Mutations in a minibinder directed at a DUF3427 domain-containing protein

The starting design is a 64-residue, three-helix minibinder modelled against strands and adjoining loops of a DUF3427 domain-containing protein from Micrococcaceae.

Target sequence, possibly a single domain of the protein: MVNGVVPFDPTNTTALLVTLEKSEKHFSPATMYKDYAISTDEFAWDSQSATTPESPTGQLFQHHEERGRRIVLFARQHRENALGPEPYMCLGTVKYISHEGSKPMHIRWSLDRPMPASMFQIAKIAS

Starting binder sequence: MTKKELKELSKEAYETFDAIADGEKDYEKLIRKMRRLIRKLEKVKKSNKTFKYYLIIFKKLLKR

This is the structural model for those sequences.
């Protein structure tokens, strides 16, 4: 997979693809979880490092709802397992709440439906 | 379905999703593949997470 932001224009949809466990080689445990669940219905997510709030992509994230662009969050714990690539769990549609920063933007998304408890346990920040 | 058929279905599913995730723009081809996969995946009545996840993924992308 080349990136975690994937348009599917026929249904006016942008998919956010998140692998929750990153490579351990070059990150502390805390930085490995930059994309994480704040609660069962709120998710913190970093944009690609080139994305600014003023860019077309950054504007789309901020204004997706009024533009009619559906954003859907897909999450998995690992990139691969013993059987090959691990499939993503669909966490459903999300809506933009706020952002901080630029390059990348640190975005907060609300989930329209709470994530399953098992996924929340995987996605929350370890204490 | 036979074990061979299930293995082929699993491979077709992940390859189709991988093409989408890699930014394939031939949407008509992707839609045809996803519709075919949905029909096949619905016939697999097992509790296998992999088949369940792909079924939900493709339905969500197609708004079904």

Binder helix 1 sets Phe17 against target Leu17 and Tyr88 and reaches the target's N-terminus. Helix 2 covers target Phe8, Asp9 and Pro10. Helix 3 runs from target Pro87 and Tyr88, across a nonpolar surface formed by Phe74, Cys90 and Val72, to Arg70 and Thr11. All structures and mutational effects described here are computational predictions that have not been checked by experiment. Mutations are in the binder, and each variant is made from, and compared with, the best design so far.

1. Y27F removes the hydroxyl from Tyr27 in helix 2, which contacts target Phe8, Asp9 and Pro10. The variant comes out far behind the starting design in the prediction. The ring still meets Phe8 and Pro10 but no longer reaches Asp9, while the binder's tail gains contacts with target Arg70 and Thr11. The hydroxyl may suit the polar edge of this patch, although so small a change in contacts hardly explains the size of the loss.

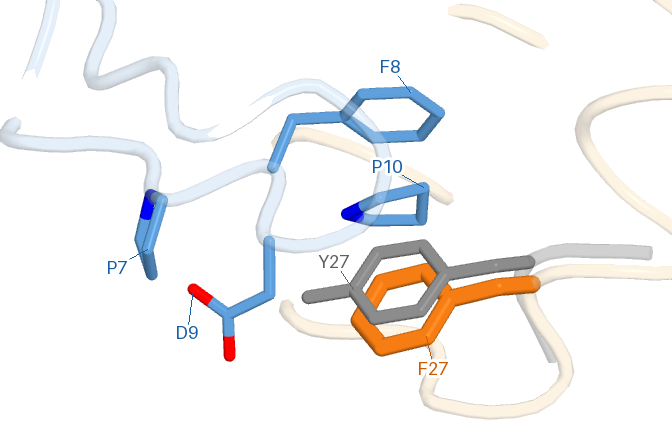
Y27F is shown with target Pro7, Phe8, Asp9 and Pro10, with the old side chain gray, the new one orange and target residues blue. Each close-up shows one of several predicted models, with close polar atoms joined by dashes; the text counts only contacts that most of the models share.

2. Y54F/L61N alters helix 3, where Tyr54 rests on target Pro87 and Leu61 makes a backbone hydrogen bond to target Thr11. Predicted binding is much worse. The binder cannot be placed reliably, so its new contacts are unknown. A polar asparagine may poorly replace a helix-favoring, nonpolar leucine, but either mutation could be responsible.

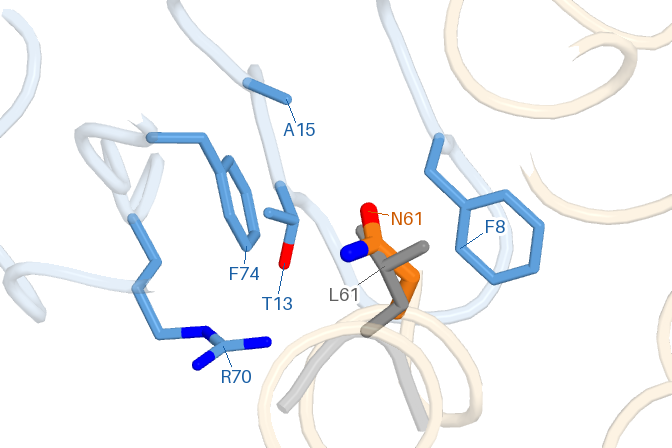
L61N is shown with the variant laid onto the earlier design's pose, near target Phe8, Thr13, Ala15, Arg70 and Phe74.

3. I31M places a longer, unbranched side chain in helix 2, where Ile31 touches target Pro10. This variant is predicted to bind much worse. Met31 keeps Pro10 and adds target Phe8, and binder Lys60 reaches target Phe74. These gains do not explain the result; the more rigid isoleucine may simply fit better.

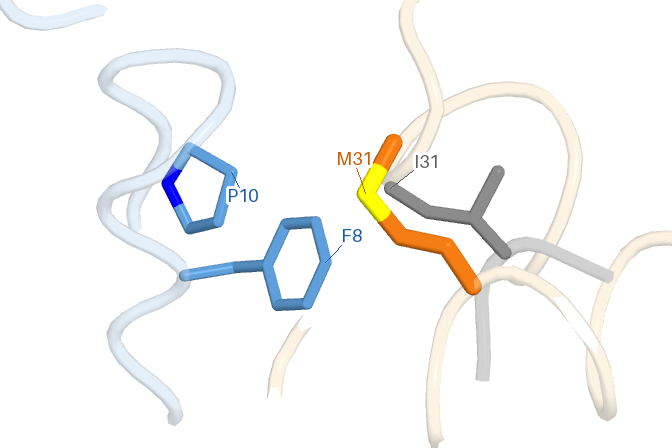
I31M is shown beside target Phe8 and Pro10.

4. K25G/K63F replaces two loop lysines: Lys25 grazes target Pro7, and Lys63 lies against target Thr11 and the similarly charged Arg70. The pair falls far behind in the prediction. The binder adopts a different pose, with Gly25 making no consistent contact and Phe63 only brushing target Pro87. Any relief of charge repulsion seems to be outweighed, whether by the flexible glycine or by the new aromatic ring.

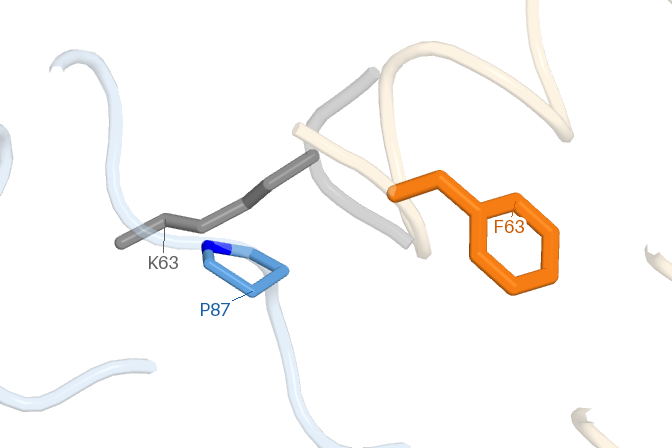
K63F is shown near target Pro87, with the old binder laid onto the new pose.

5. Y53G removes the helix 3 side chain that lies across target Pro87, Tyr88 and Met89. The prediction puts the variant far behind. Gly53 scarcely reaches Pro87 and Tyr88, and the binder shifts, bringing its Leu30 and Leu61 onto target Phe8 and taking its Phe17 off Tyr88. Glycine probably leaves this surface uncovered and may also loosen the helix.

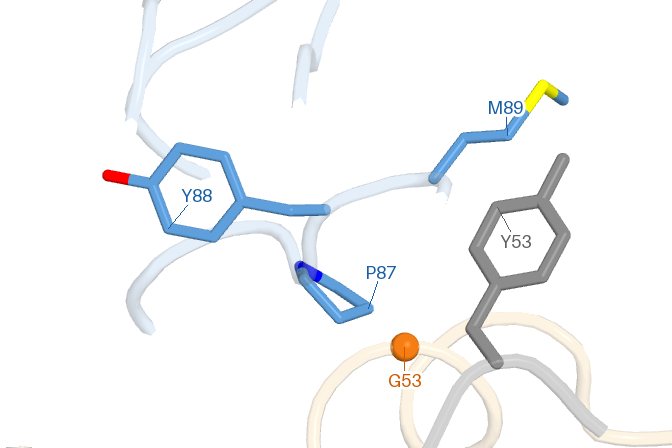
Y53G is shown with target Pro87, Tyr88 and Met89.

6. A21F puts an aromatic ring in helix 1, where Ala21 touches target Met1. Binding is predicted to be much worse. Phe21 contacts target Met1 and Val6, but binder Phe17, Thr50 and Tyr53 lose target Tyr88, Pro87 and Met89, respectively. Despite some gains elsewhere, including a hydrogen bond from binder Tyr27 to target Asp9, the ring may tilt the binder away from the far side of the site.

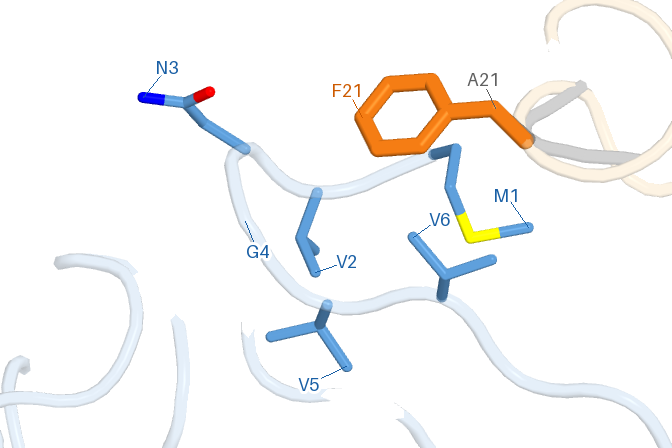
A21F is shown with target Met1 through Val6, with the old binder laid onto the new pose.

7. A21L substitutes a branched aliphatic side chain for the same alanine beside target Met1. It comes out far behind in the prediction. Leu21 also adds target Val6, while binder Tyr54 loses target Pro87 and binder Lys60 loses target Val72. As with phenylalanine, a bulky hydrophobic group here appears to disturb the seating of helix 3.

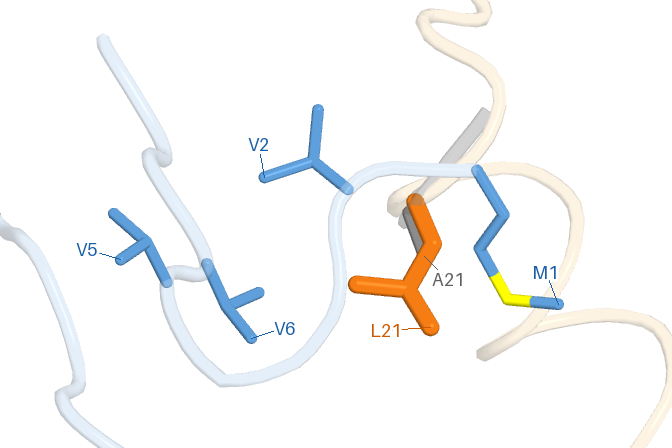
A21L is shown with target Met1, Val2, Val5 and Val6, with the old binder laid onto the new pose.

8. Y14M replaces the helix 1 tyrosine that leans on target Pro85. The variant is predicted to bind much worse. Met14 finds no lasting partner, and the same contacts with target Pro87, Tyr88 and Met89 are lost as in A21F. The tyrosine ring may help to orient the binder along this edge.

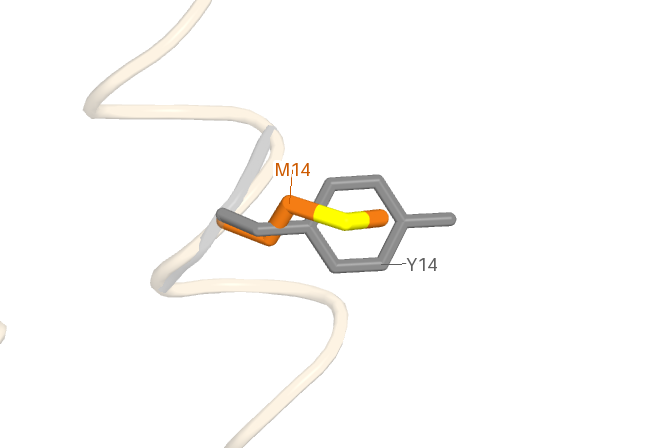
Y14M is shown with the old binder laid onto the new pose and no target residue close enough to draw.

9. I31R introduces a positive charge where Ile31 meets target Pro10. In the prediction it finishes far behind, and no dependable binding pose emerges. Arginine is probably ill suited to this nonpolar contact. Together with I31M, the result suggests a preference for a compact, branched side chain over a long, flexible one.

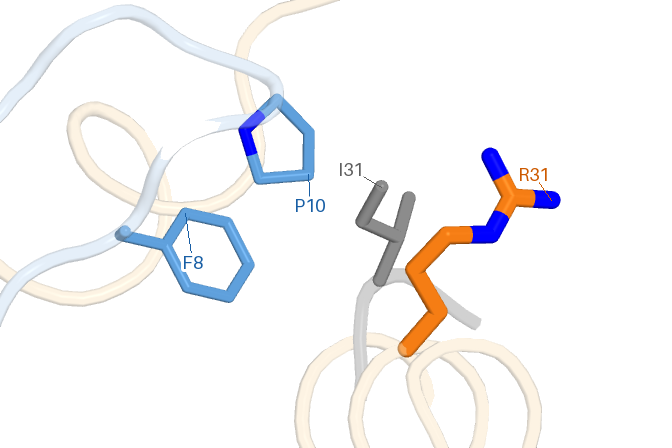
I31R is shown with target Phe8 and Pro10.

10. F17T/I57R makes two hydrophobic positions polar: Phe17 contacts target Leu17 and Tyr88, and Ile57 in helix 3 contacts target Phe74 and Tyr88. Predicted binding is much worse, leaving the starting design as the best design so far. The complex is too uncertain for contacts to be assigned. Losing a ring and burying a charge are both plausible causes, and this variant does not separate them.

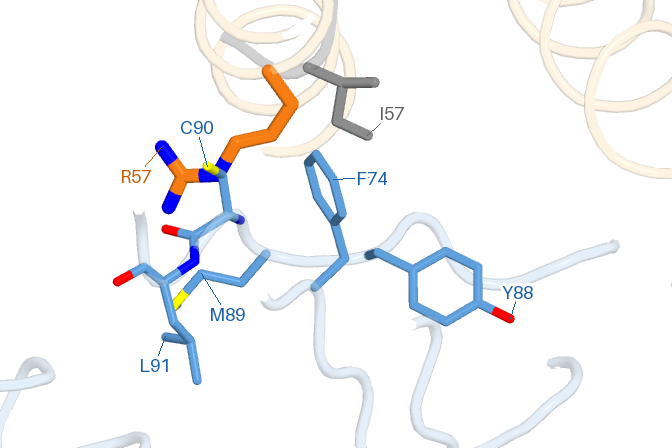
I57R is shown with the variant laid onto the earlier design's pose, near target Phe74 and Tyr88 through Leu91.

11. Y53F removes only the hydroxyl from Tyr53, which contacts target Pro87, Tyr88 and Met89. The variant comes out ahead in the prediction and becomes the best design so far. Phe53 now sits against target Phe74 and Tyr88, and binder Ile56, Leu30 and Ala21 gain target Phe74, Phe8 and Val6, respectively. Binder Phe17, Tyr27 and Ile31 give up target Tyr88, Asp9 and Pro10, respectively. Given the result for glycine, the ring appears important, and without its hydroxyl it probably settles more readily among the target's aromatic residues.

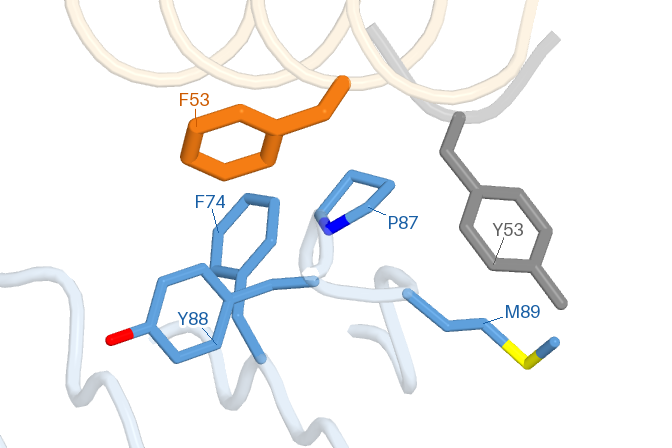
Y53F is shown with target Phe74, Pro87, Tyr88 and Met89.

12. K60Y/L62Y is added to the Y53F design. Lys60 touches target Val72 and forms a backbone hydrogen bond to target Arg70, whereas Leu62 only skims target Phe8 and Thr11. The variant is predicted to bind better, and both mutations are carried forward. Tyr60 keeps the hydrogen bond and lies against Arg70 as well as Val72, while Tyr62 remains marginal. Binder Leu61 gains target Thr13, and binder Arg64 hydrogen-bonds to the backbone of Thr11. Exchanging a positive charge for a ring beside Arg70 is a plausible benefit, but neither mutation is tested alone.

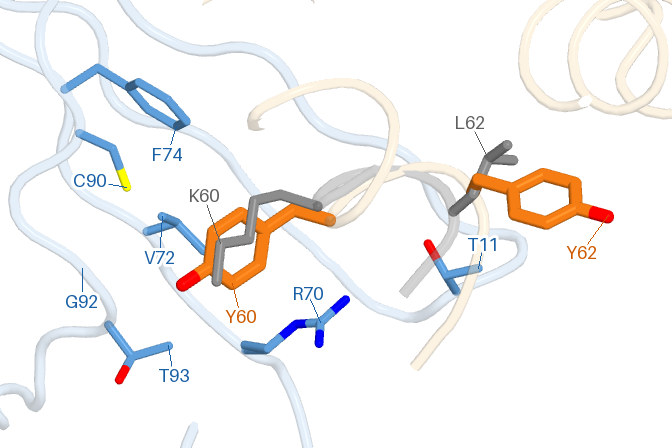
K60Y/L62Y is shown with target Thr11, Arg70, Val72, Phe74, Cys90, Gly92 and Thr93.

13. I56V/K63E shortens Ile56, which contacts target Phe74 and Cys90, and reverses the charge of Lys63, whose backbone hydrogen-bonds to target Arg70. The variant comes out about level in the prediction and is not kept. Both new residues preserve these interactions, although binder Leu61 loses target Thr13. Valine seems large enough for the patch, and a backbone bond need not depend on the side chain.

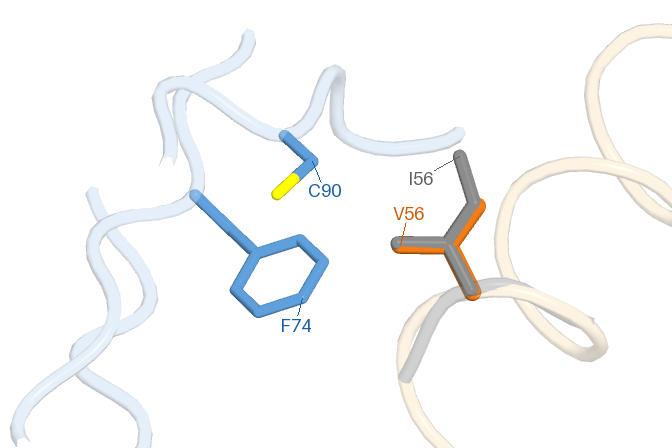
I56V is shown beside target Phe74 and Cys90.

14. A21Q places a polar amide at Ala21, which now touches target Val2 and Val6. Predicted binding is essentially unchanged, and alanine stays. Gln21 contacts target Met1 and Val6. A flexible, polar side chain may be easier to accommodate than phenylalanine or leucine, although those were tested in the starting design, which sits somewhat differently.

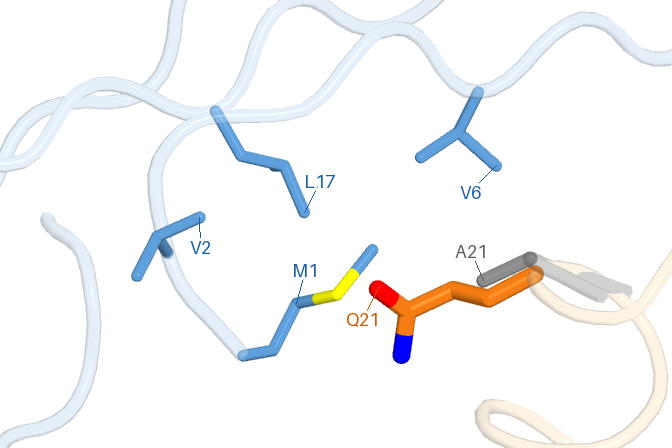
A21Q is shown with target Met1, Val2, Val6 and Leu17.

15. I20Y enlarges a helix 1 residue that makes only glancing contact with target Val6, Pro7 and Phe8. The variant is predicted to bind worse and is set aside. Tyr20 lies against Val6 and Phe8 and hydrogen-bonds to the Val6 backbone, but binder Ala21, Lys49 and Leu61 lose target Val6, Pro87 and Thr13, respectively. The ring may gain its local interactions at the expense of the wider fit.

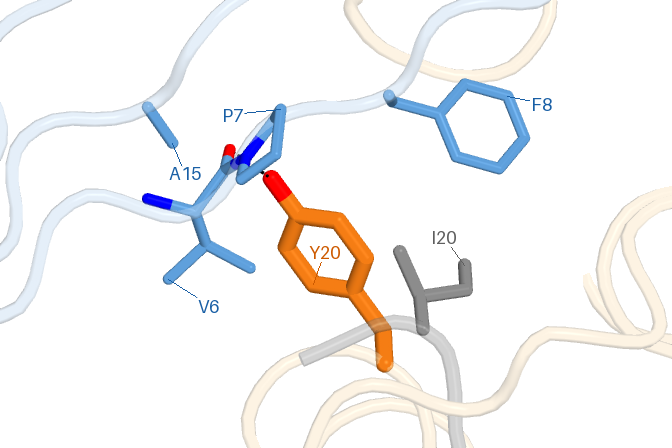
I20Y is shown with target Val6, Pro7, Phe8 and Ala15.

16. K63E alone reverses the charge of the tail residue whose backbone bonds to target Arg70. The prediction is about even with the best design so far, so lysine is retained. Glu63 keeps the hydrogen bond, and binder Leu61 again loses target Thr13. Charge here appears to matter little, and comparison with variant 13 suggests that I56V is also roughly neutral.

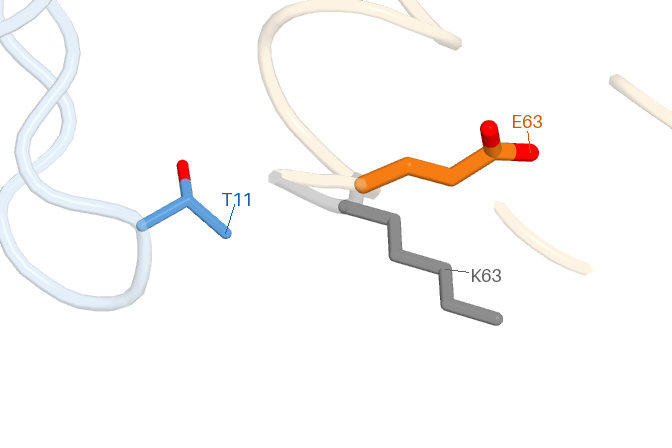
K63E is shown near target Thr11.

The best design overall is variant 12, which carries Y53F/K60Y/L62Y. It is predicted to bind far better than the starting design, and its interface is modelled with confidence.

Final binder sequence: MTKKELKELSKEAYETFDAIADGEKDYEKLIRKMRRLIRKLEKVKKSNKTFKFYLIIFKYLYKR

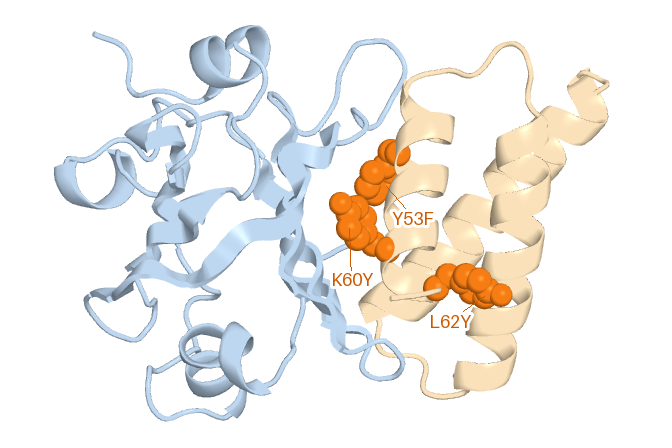
The whole final complex is shown with the target pale blue, the binder pale orange and the side chains that differ from the start as orange spheres.

The predictions favor a largely hydrophobic binder face covering two patches of the target. Around target Phe74, helix 3 supplies Phe53, preferred to tyrosine or glycine, and the aliphatic Ile56 and Ile57, with valine tolerated at position 56. Target Phe8 is covered by binder Tyr27, Leu30, Ile31, Met34 and Leu61, and in the starting design both the Tyr27 hydroxyl and the compact isoleucine at 31 are strongly preferred. Toward target Arg70 and Thr11, tyrosines at binder positions 60 and 62 are favored as a pair, with Tyr60 making the closer contact, and hydrogen bonds involving backbone atoms hold the tail, where position 63 accepts either charge. In helix 1, the predictions favor keeping Tyr14 and Ile20, with alanine or glutamine at 21, while Phe17 covers target Leu17. They argue against bulkier hydrophobic or aromatic residues at binder positions 20 and 21 and, less certainly where mutations came in pairs, against charged or polar replacements within the nonpolar face.